The site on this target, a VapC family toxin from a type II toxin-antitoxin system of Lichenihabitans, poses a problem of mixed chemistry. Its helices and loops present arginines and glutamates alongside nonpolar side chains and backbone polar groups. A binder must cover the nonpolar surface while compensating any polar group it strips of water. All structures and outcomes here are computational predictions, and none has been measured.

Target sequence: MKAVLIDTHALAWGLYASRRLSNVARTTIGEAENVFVSPASLYEMAHKVRLGKWPEMAPFLPNLIDELVEQGIEMVQLDAKICVLAGSMAWPHRDPFDRLLATTALSHAVPIVSADSIFDGIVSRIW

Starting binder, an 87-residue minibinder: MSKIEEIREKIKELDESAEDLYKFIKKAFASGKERSAKRFTKLQKKNISITYNWLKEKAEEAGSEELVKKAEELGEKWKKLFEKLLQ

Predicted complex (target, then binder):
Amino acid sequence: MKAVLIDTHALAWGLYASRRLSNVARTTIGEAENVFVSPASLYEMAHKVRLGKWPEMAPFLPNLIDELVEQGIEMVQLDAKICVLAGSMAWPHRDPFDRLLATTALSHAVPIVSADSIFDGIVSRIW
Amino acid sequence: MSKIEEIREKIKELDESAEDLYKFIKKAFASGKERSAKRFTKLQKKNISITYNWLKEKAEEAGSEELVKKAEELGEKWKKLFEKLLQ
Repeated sequence: MKAVLIDTHALAWGLYASRRLSNVARTTIGEAENVFVSPASLYEMAHKVRLGKWPEMAPFLPNLIDELVEQGIEMVQLDAKICVLAGSMAWPHRDPFDRLLATTALSHAVPIVSADSIFDGIVSRIW
Repeated sequence: MSKIEEIREKIKELDESAEDLYKFIKKAFASGKERSAKRFTKLQKKNISITYNWLKEKAEEAGSEELVKKAEELGEKWKKLFEKLLQ
């Protein structure tokens, strides 16, 4: 597998060693030549921690970017074209983070590593 | 679920996750993927330590000496086990 985009939950589950990260996802992330993450996922994590909705991520936030670099994960650009396409895309799913992730995966022509079957039919999904 | 019971469950879940990771890493070493297995082991040891230290802090805040000791014991257990994989 040459390149993959990791969704927000899969990234978090890898960081705090959750059993929710599938063995397929773990192997895929470890064997990919390039592992991408979107700034939208970083915002989602920080936002939910601030609201008290994701306490398991709290200890990782202070050094999150350094940890991603250490793991060889690349933070891809969230450019204006991706944002406009995500907001406009003919897809009934309303979650703006998922729409930004789907559009990012399409723009880079890569599958998404995600437990969420909502991505099926929009982008190639690995789980 | 009370705050103490939530912390207890998370401590148990991390122990189970660490065991799953340990078995996965041993298979990687057995299949000859030594360099990548060593790098992965170092990262997981660090991340598991971070999470157990966080759970210990939550147990201290909740006033449970029992759970403080449990998080310390399991954190040290997995630190030592993962260190042996690196030798």

Each variant is made from, and compared with, the best design so far, called the incumbent. Mutations always refer to the binder. The first incumbent is the starting design, which has no reliably modelled position on the target.

## Variant 1: E16W+W54A

Swapping in E16W+W54A is predicted to weaken binding. The pair replaces an acid on binder helix 1 with a large indole and strips an indole from helix 2. Neither design docks convincingly, so no contact explains the loss, and the two effects cannot be separated.

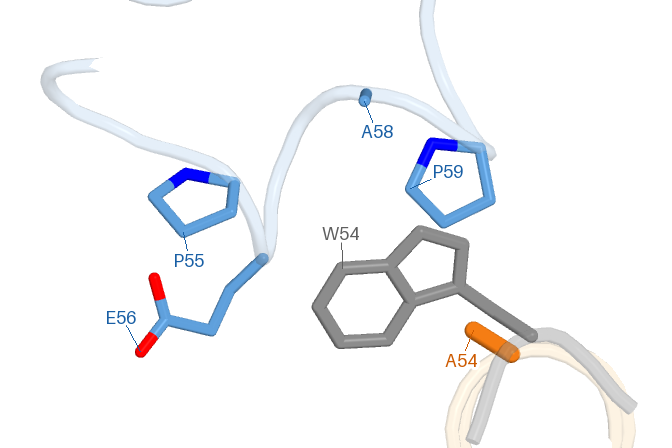
W54A near target P55, E56, A58 and P59, with the old side chain in gray, the new one in orange and target residues in blue. Each close-up shows one of several predicted models, with close polar atoms joined by dashes; only those that persist from model to model count as bonds in the text.

## Variant 2: E16F+D20E

For E16F+D20E, the computed consequence for complex formation is a loss. Both mutations lie on helix 1, one exchanging a carboxylate for a phenyl ring and the other lengthening an acid by a methylene. The binding mode remains unresolved, leaving the cause open.

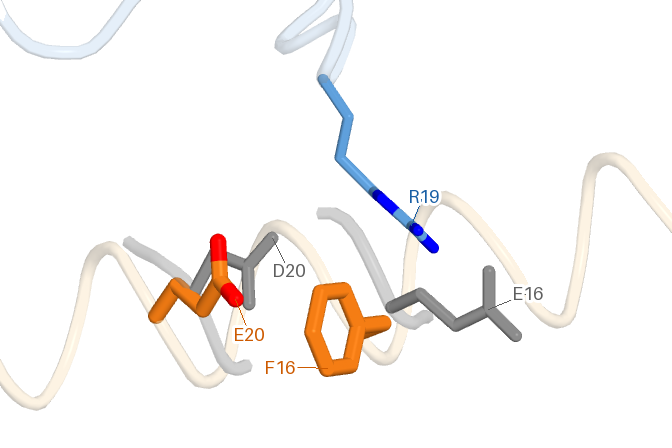
E16F+D20E, shown with target R19.

## Variant 3: I50V+T51A

Predicted affinity after I50V+T51A stands below that of the incumbent. These neighbors on helix 2 both shrink, and position 51 loses its hydroxyl. With no dependable complex before or after, neither can be singled out.

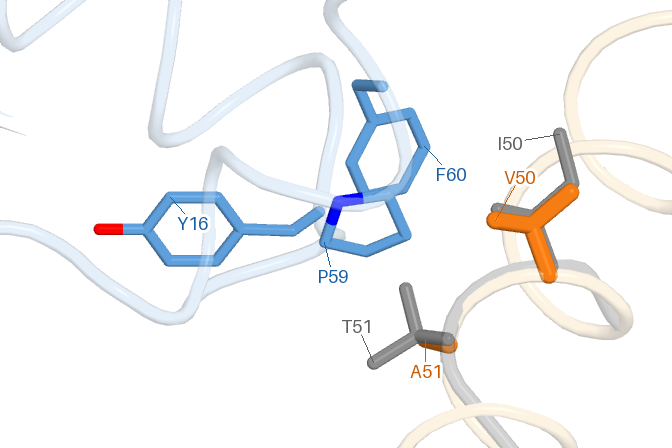
I50V+T51A beside target Y16, P59 and F60.

## Variant 4: K46F

Introducing K46F is expected to give a weaker binder. A flexible cation on helix 2 becomes a neutral aromatic. Losing the charge could matter against a target with exposed acids, but the placement is too uncertain to show this.

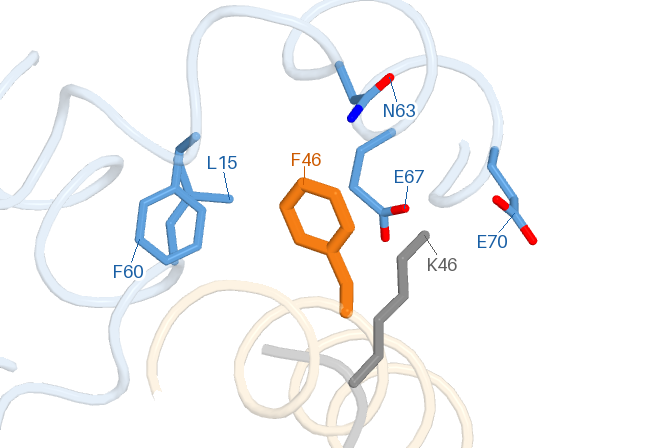
K46F with target L15, F60, N63, E67 and E70.

## Variant 5: N47Q

The modelled effect of N47Q on association is unfavorable. This helix 2 residue keeps its amide but carries it one methylene farther out. The binder still lacks a settled orientation, and the starting design remains the incumbent.

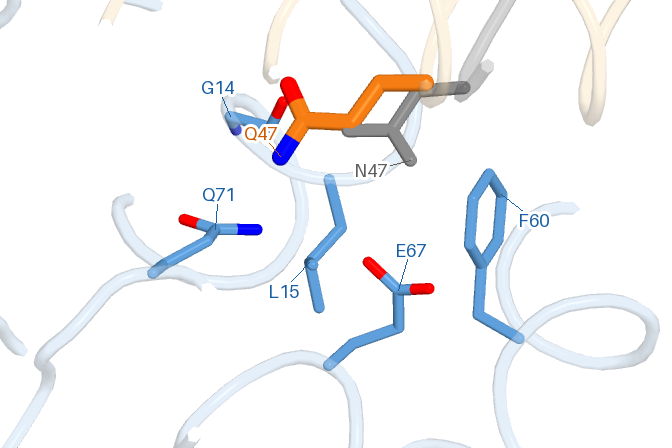
N47Q among target G14, L15, F60, E67 and Q71.

## Variant 6: L43V+T51S

With L43V+T51S, predicted affinity rises above the incumbent's. A defined complex now appears, in which binder V43 rests against target Q71 and binder S51 grazes target Y16 and F60. Each mutation removes one carbon from helix 2, which may let the helix seat more closely, although this variant alone cannot apportion the credit. Both are carried forward.

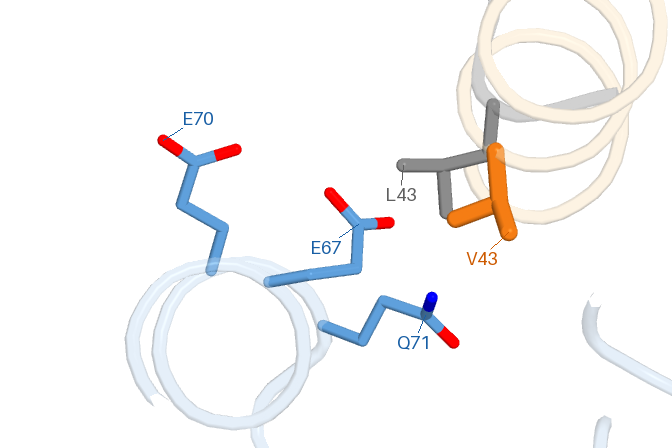
L43V facing target E67, E70 and Q71.

## Variant 7: V43L

Restoring leucine through V43L is predicted to weaken binding. Both side chains lie against target Q71, so the difference is not a change of partner. Because binder S51 is retained, the comparison isolates a benefit from valine, whose shorter side chain plausibly fits the space better. V43 stays.

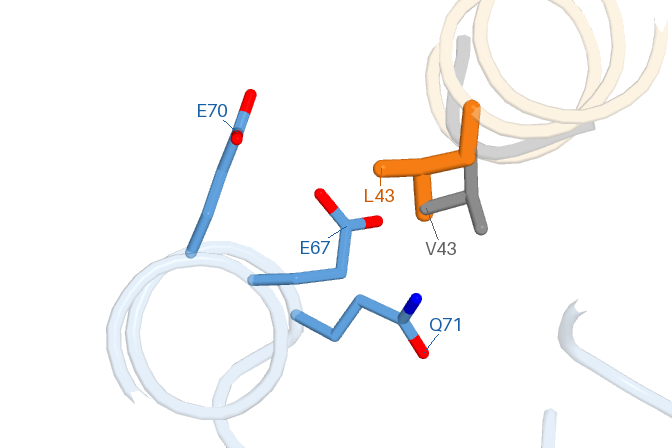
V43L alongside target E67, E70 and Q71.

## Variant 8: N47Y

N47Y makes essentially no difference to computed complex formation. Binder N47 hydrogen-bonds to the backbone of target L15 and contacts target L15 and F60. Tyrosine gives up the backbone bond, keeps both packing partners, and adds contact with target G14 and E67, including a hydrogen bond to the latter. The gains may simply offset the loss, and the incumbent keeps N47.

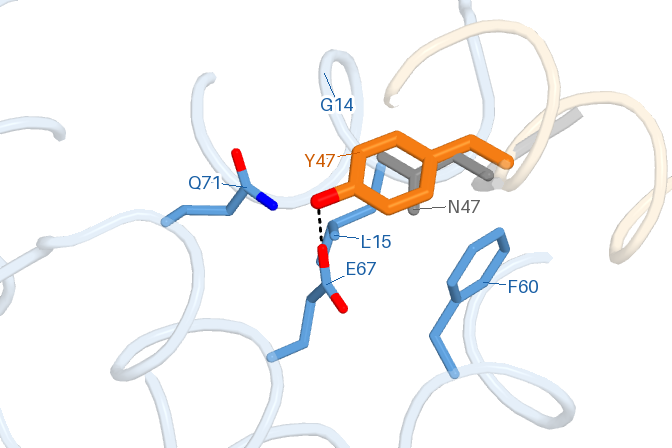
N47Y surrounded by target G14, L15, F60, E67 and Q71.

## Variant 9: N47W

Predicted affinity after N47W falls far below that of the incumbent. The asparagine's contacts with target L15 and F60 give way to a complex that can no longer be modelled reliably. Since tyrosine is tolerated, aromatic character alone is an unlikely cause; the broader indole may not fit, and it lacks tyrosine's hydroxyl.

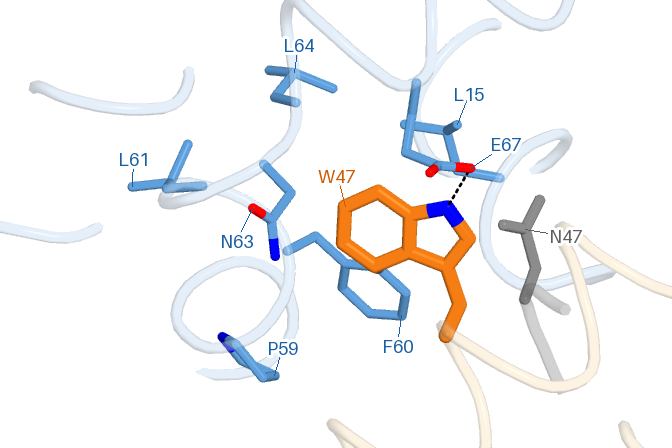
N47W with target L15, P59, F60, L61, N63, L64 and E67.

## Variant 10: A28E

Swapping in A28E is expected to strengthen binding. The alanine, on helix 1, has no persistent target partner, whereas the glutamate sits near target E31. Like charges would ordinarily repel, so these contacts do not explain the improvement. E28 joins the incumbent.

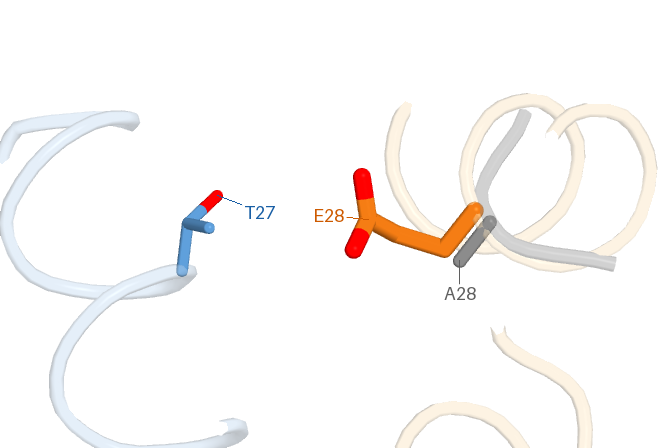
A28E next to target T27.

## Variant 11: E16K+S17A

The computed consequence of E16K+S17A for association is about neutral. Binder E16 forms a salt bridge with R19 in a target loop; lysine touches the same arginine but brings a like charge to it. At binder position 17, alanine preserves contact with R19 while losing the serine's hydrogen bond to the backbone of target A17. The contacts do not reveal why these two polar losses cost so little, and neither mutation is kept.

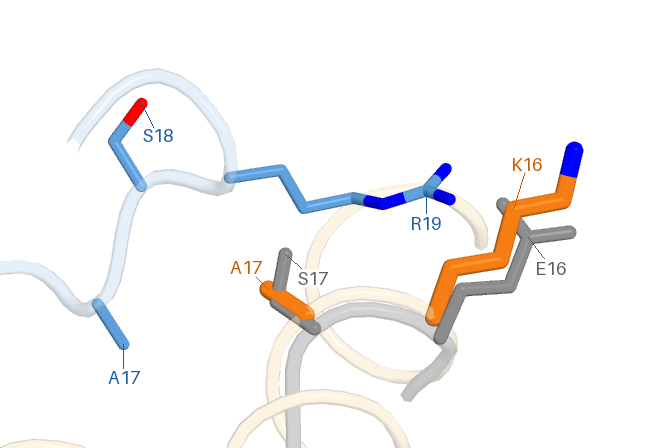
E16K+S17A at target A17, S18 and R19.

## Variant 12: N47T

After N47T, predicted affinity is lower than the incumbent's. Threonine reproduces the asparagine's hydrogen bond to the target L15 backbone and its packing against target L15 and F60. The partners therefore offer no explanation, though a short, β-branched residue may meet them with poorer geometry.

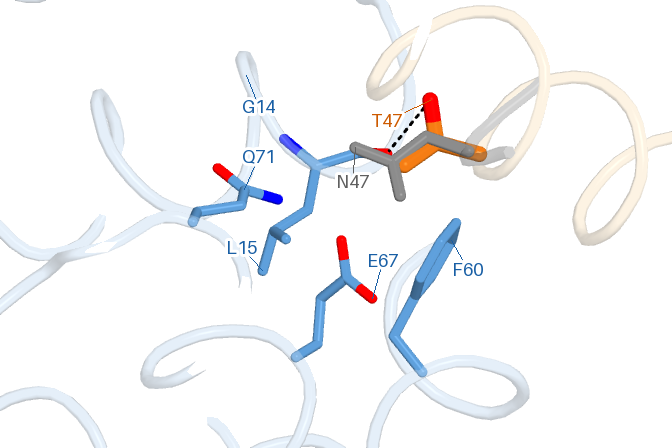
N47T amid target G14, L15, F60, E67 and Q71.

## Variant 13: S17W

Introducing S17W is predicted to yield a much weaker binder. Serine fits against target R19 and bonds to the target A17 backbone, but with tryptophan no credible docked arrangement remains. Alanine lacks the hydroxyl too and is tolerated alongside E16K, which suggests that bulk against the target loop is the larger problem.

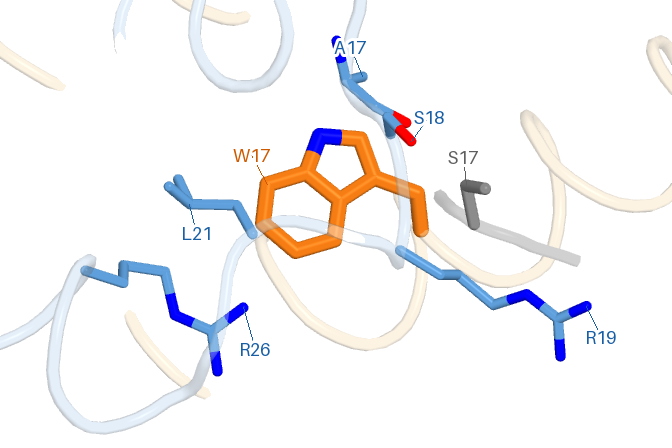
S17W near target A17, S18, R19, L21 and R26.

## Variant 14: F24W

For F24W, the modelled effect on complex formation is a gain. The phenylalanine on helix 1 lies against target N23 and R26, while the tryptophan engages only R26; elsewhere, binder K46 stops packing against target E67. A gain is not evident from these losses, but indole's larger, electron-rich face may make a better partner for arginine. W24 is carried forward.

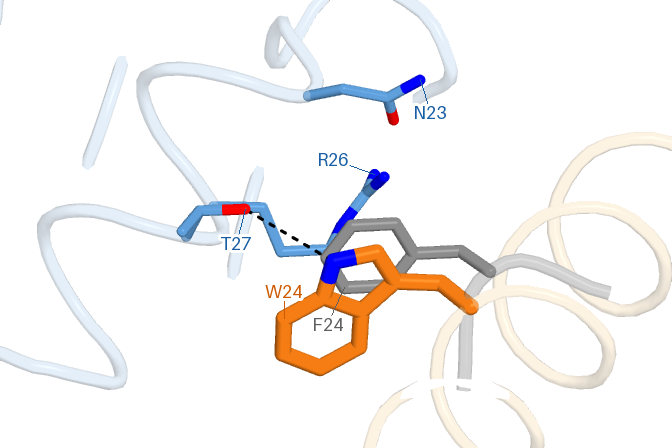
F24W opposite target N23, R26 and T27.

## Variant 15: N47Q

Predicted affinity after N47Q, now made in a docked background, stands far below the incumbent's. Here binder N47 contacts only target F60. Glutamine retains that contact, adds target L15 and hydrogen-bonds to target E67, so its extra interactions do not account for the outcome. The direction agrees with variant 5, and shows that more contacts need not mean better predicted binding.

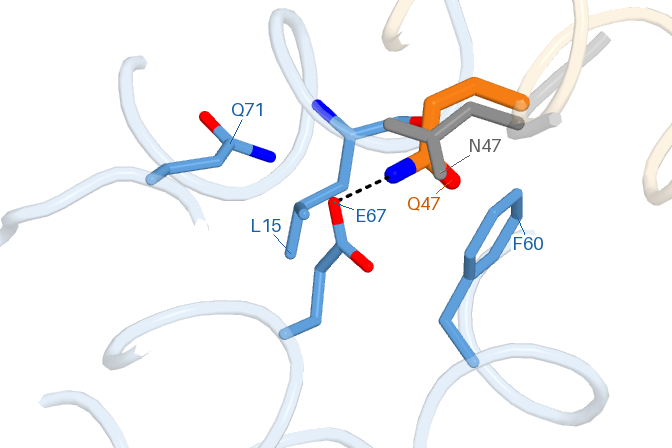
N47Q with target L15, F60, E67 and Q71.

## Variant 16: E13T+L21K

Swapping in E13T+L21K is expected to weaken binding greatly. On helix 1, binder E13 has no lasting contact with the target, whereas binder L21 lies against target R26. The double mutant loses its defined placement. Position 21 is the likelier source, but the pair cannot establish that.

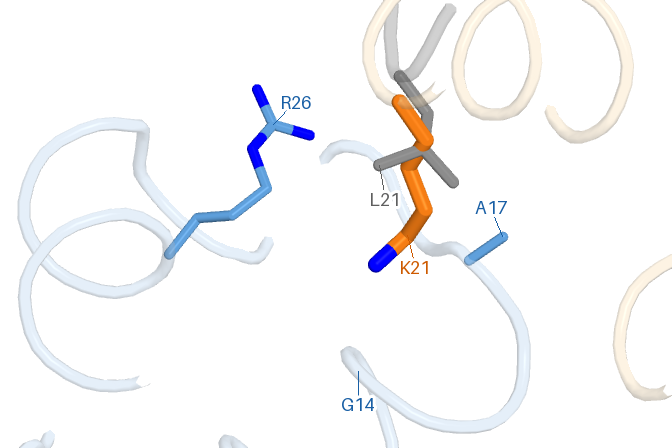
L21K near target G14, A17 and R26.

## Variant 17: L21K

L21K alone brings a large loss in computed complex formation. The binder again fails to dock reliably, so E13T is not needed for the damage. Leucine offers target R26 a neutral, nonpolar surface, and lysine probably both degrades that packing and repels the arginine.

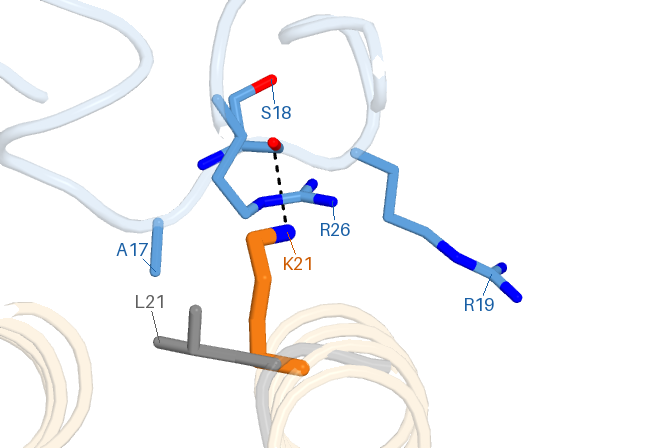
L21K beside target A17, S18, R19 and R26.

## Variant 18: L14V

With L14V, predicted affinity drops far below that of the incumbent. Binder L14, on helix 1, only brushes target Y16 and A17. Valine maintains no target contact, and binder S17 also loses its packing against target R19. The penalty seems large for so light a contact; leucine may help position this stretch of helix, which valine's lower helical propensity could also disturb.

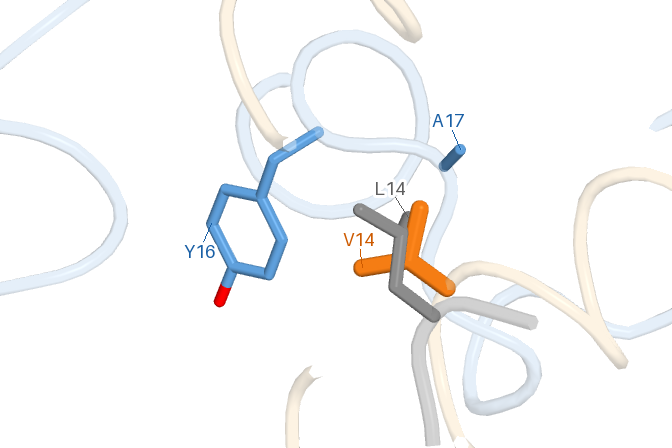
L14V facing target Y16 and A17.

## Variant 19: S17D

Introducing S17D is predicted to give a much stronger binder. Aspartate gives up the serine's bond to the target A17 backbone, but contacts target S18 and R19 and forms a salt bridge with R19. Binder D20 shifts its own salt bridge from target R19 to R26 while packing against R19. Binder W24 gains contact with target T27, and binder K33 loses its salt bridge to target E31. A compact acid apparently suits a spot too tight for tryptophan and lets both arginines be paired. D17 is kept.

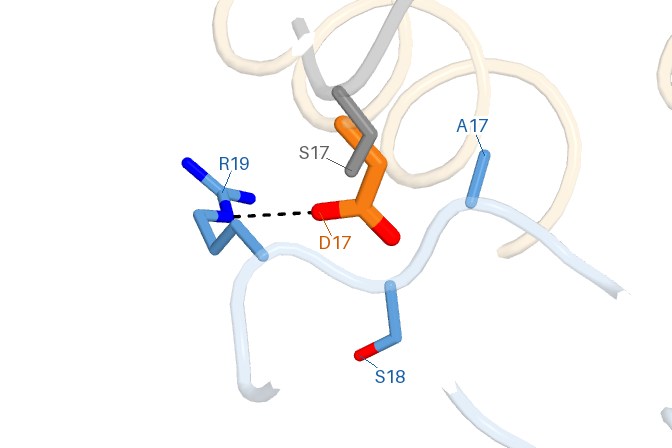
S17D against target A17, S18 and R19.

## The final design

Variant 19 is the best design overall, carrying S17D+F24W+A28E+L43V+T51S. It is predicted to bind far better than the starting design, and its interface is modelled with confidence.

Final sequence: MSKIEEIREKIKELDEDAEDLYKWIKKEFASGKERSAKRFTKVQKKNISISYNWLKEKAEEAGSEELVKKAEELGEKWKKLFEKLLQ

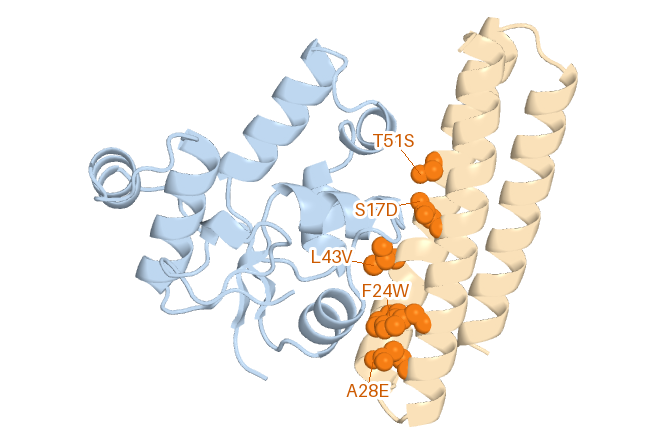
The final complex, with the target in pale blue, the binder in pale orange and side chains that differ from the start as orange spheres.

## What the target asks of a binder

On binder helix 1, the predictions favor acids and nonpolar surface arranged around two target arginines. Binder E16 and D17 pair with target R19, and binder D20 with target R26; the evidence is strongest for D17, while E16 appears more replaceable. Leucine at 21 and tryptophan at 24 cover target R26, and leucine is preferred to valine at 14. Glutamate is favored over alanine at 28, where it hydrogen-bonds to target T27 in the final model.

On helix 2, the predictions favor compact valine at 43, against target Q71, and asparagine at 47, which finally contacts target F60 and hydrogen-bonds to target E67 and the L15 backbone. Tyrosine is the only replacement tried at 47 that keeps pace. Binder K46 pairs with target E67 and E70, while binder I50 and W54 cover the nonpolar patch around target P59, consistent with retaining a cation and two hydrophobes there. The separate value of binder S51 is unresolved.

Other modelled contacts are untested by mutation. Binder F40 lies against target L21, R26, I29 and G30, binder R35, R39 and Q44 hydrogen-bond to the target backbone, and binder K10 pairs with target E56.

The predictions argue most strongly against tryptophan at binder position 17 or 47, glutamine at 47, lysine at 21 and valine at 14. They also disfavor leucine at 43, threonine at 47 and, in the poorly docked starting background, phenylalanine at 46.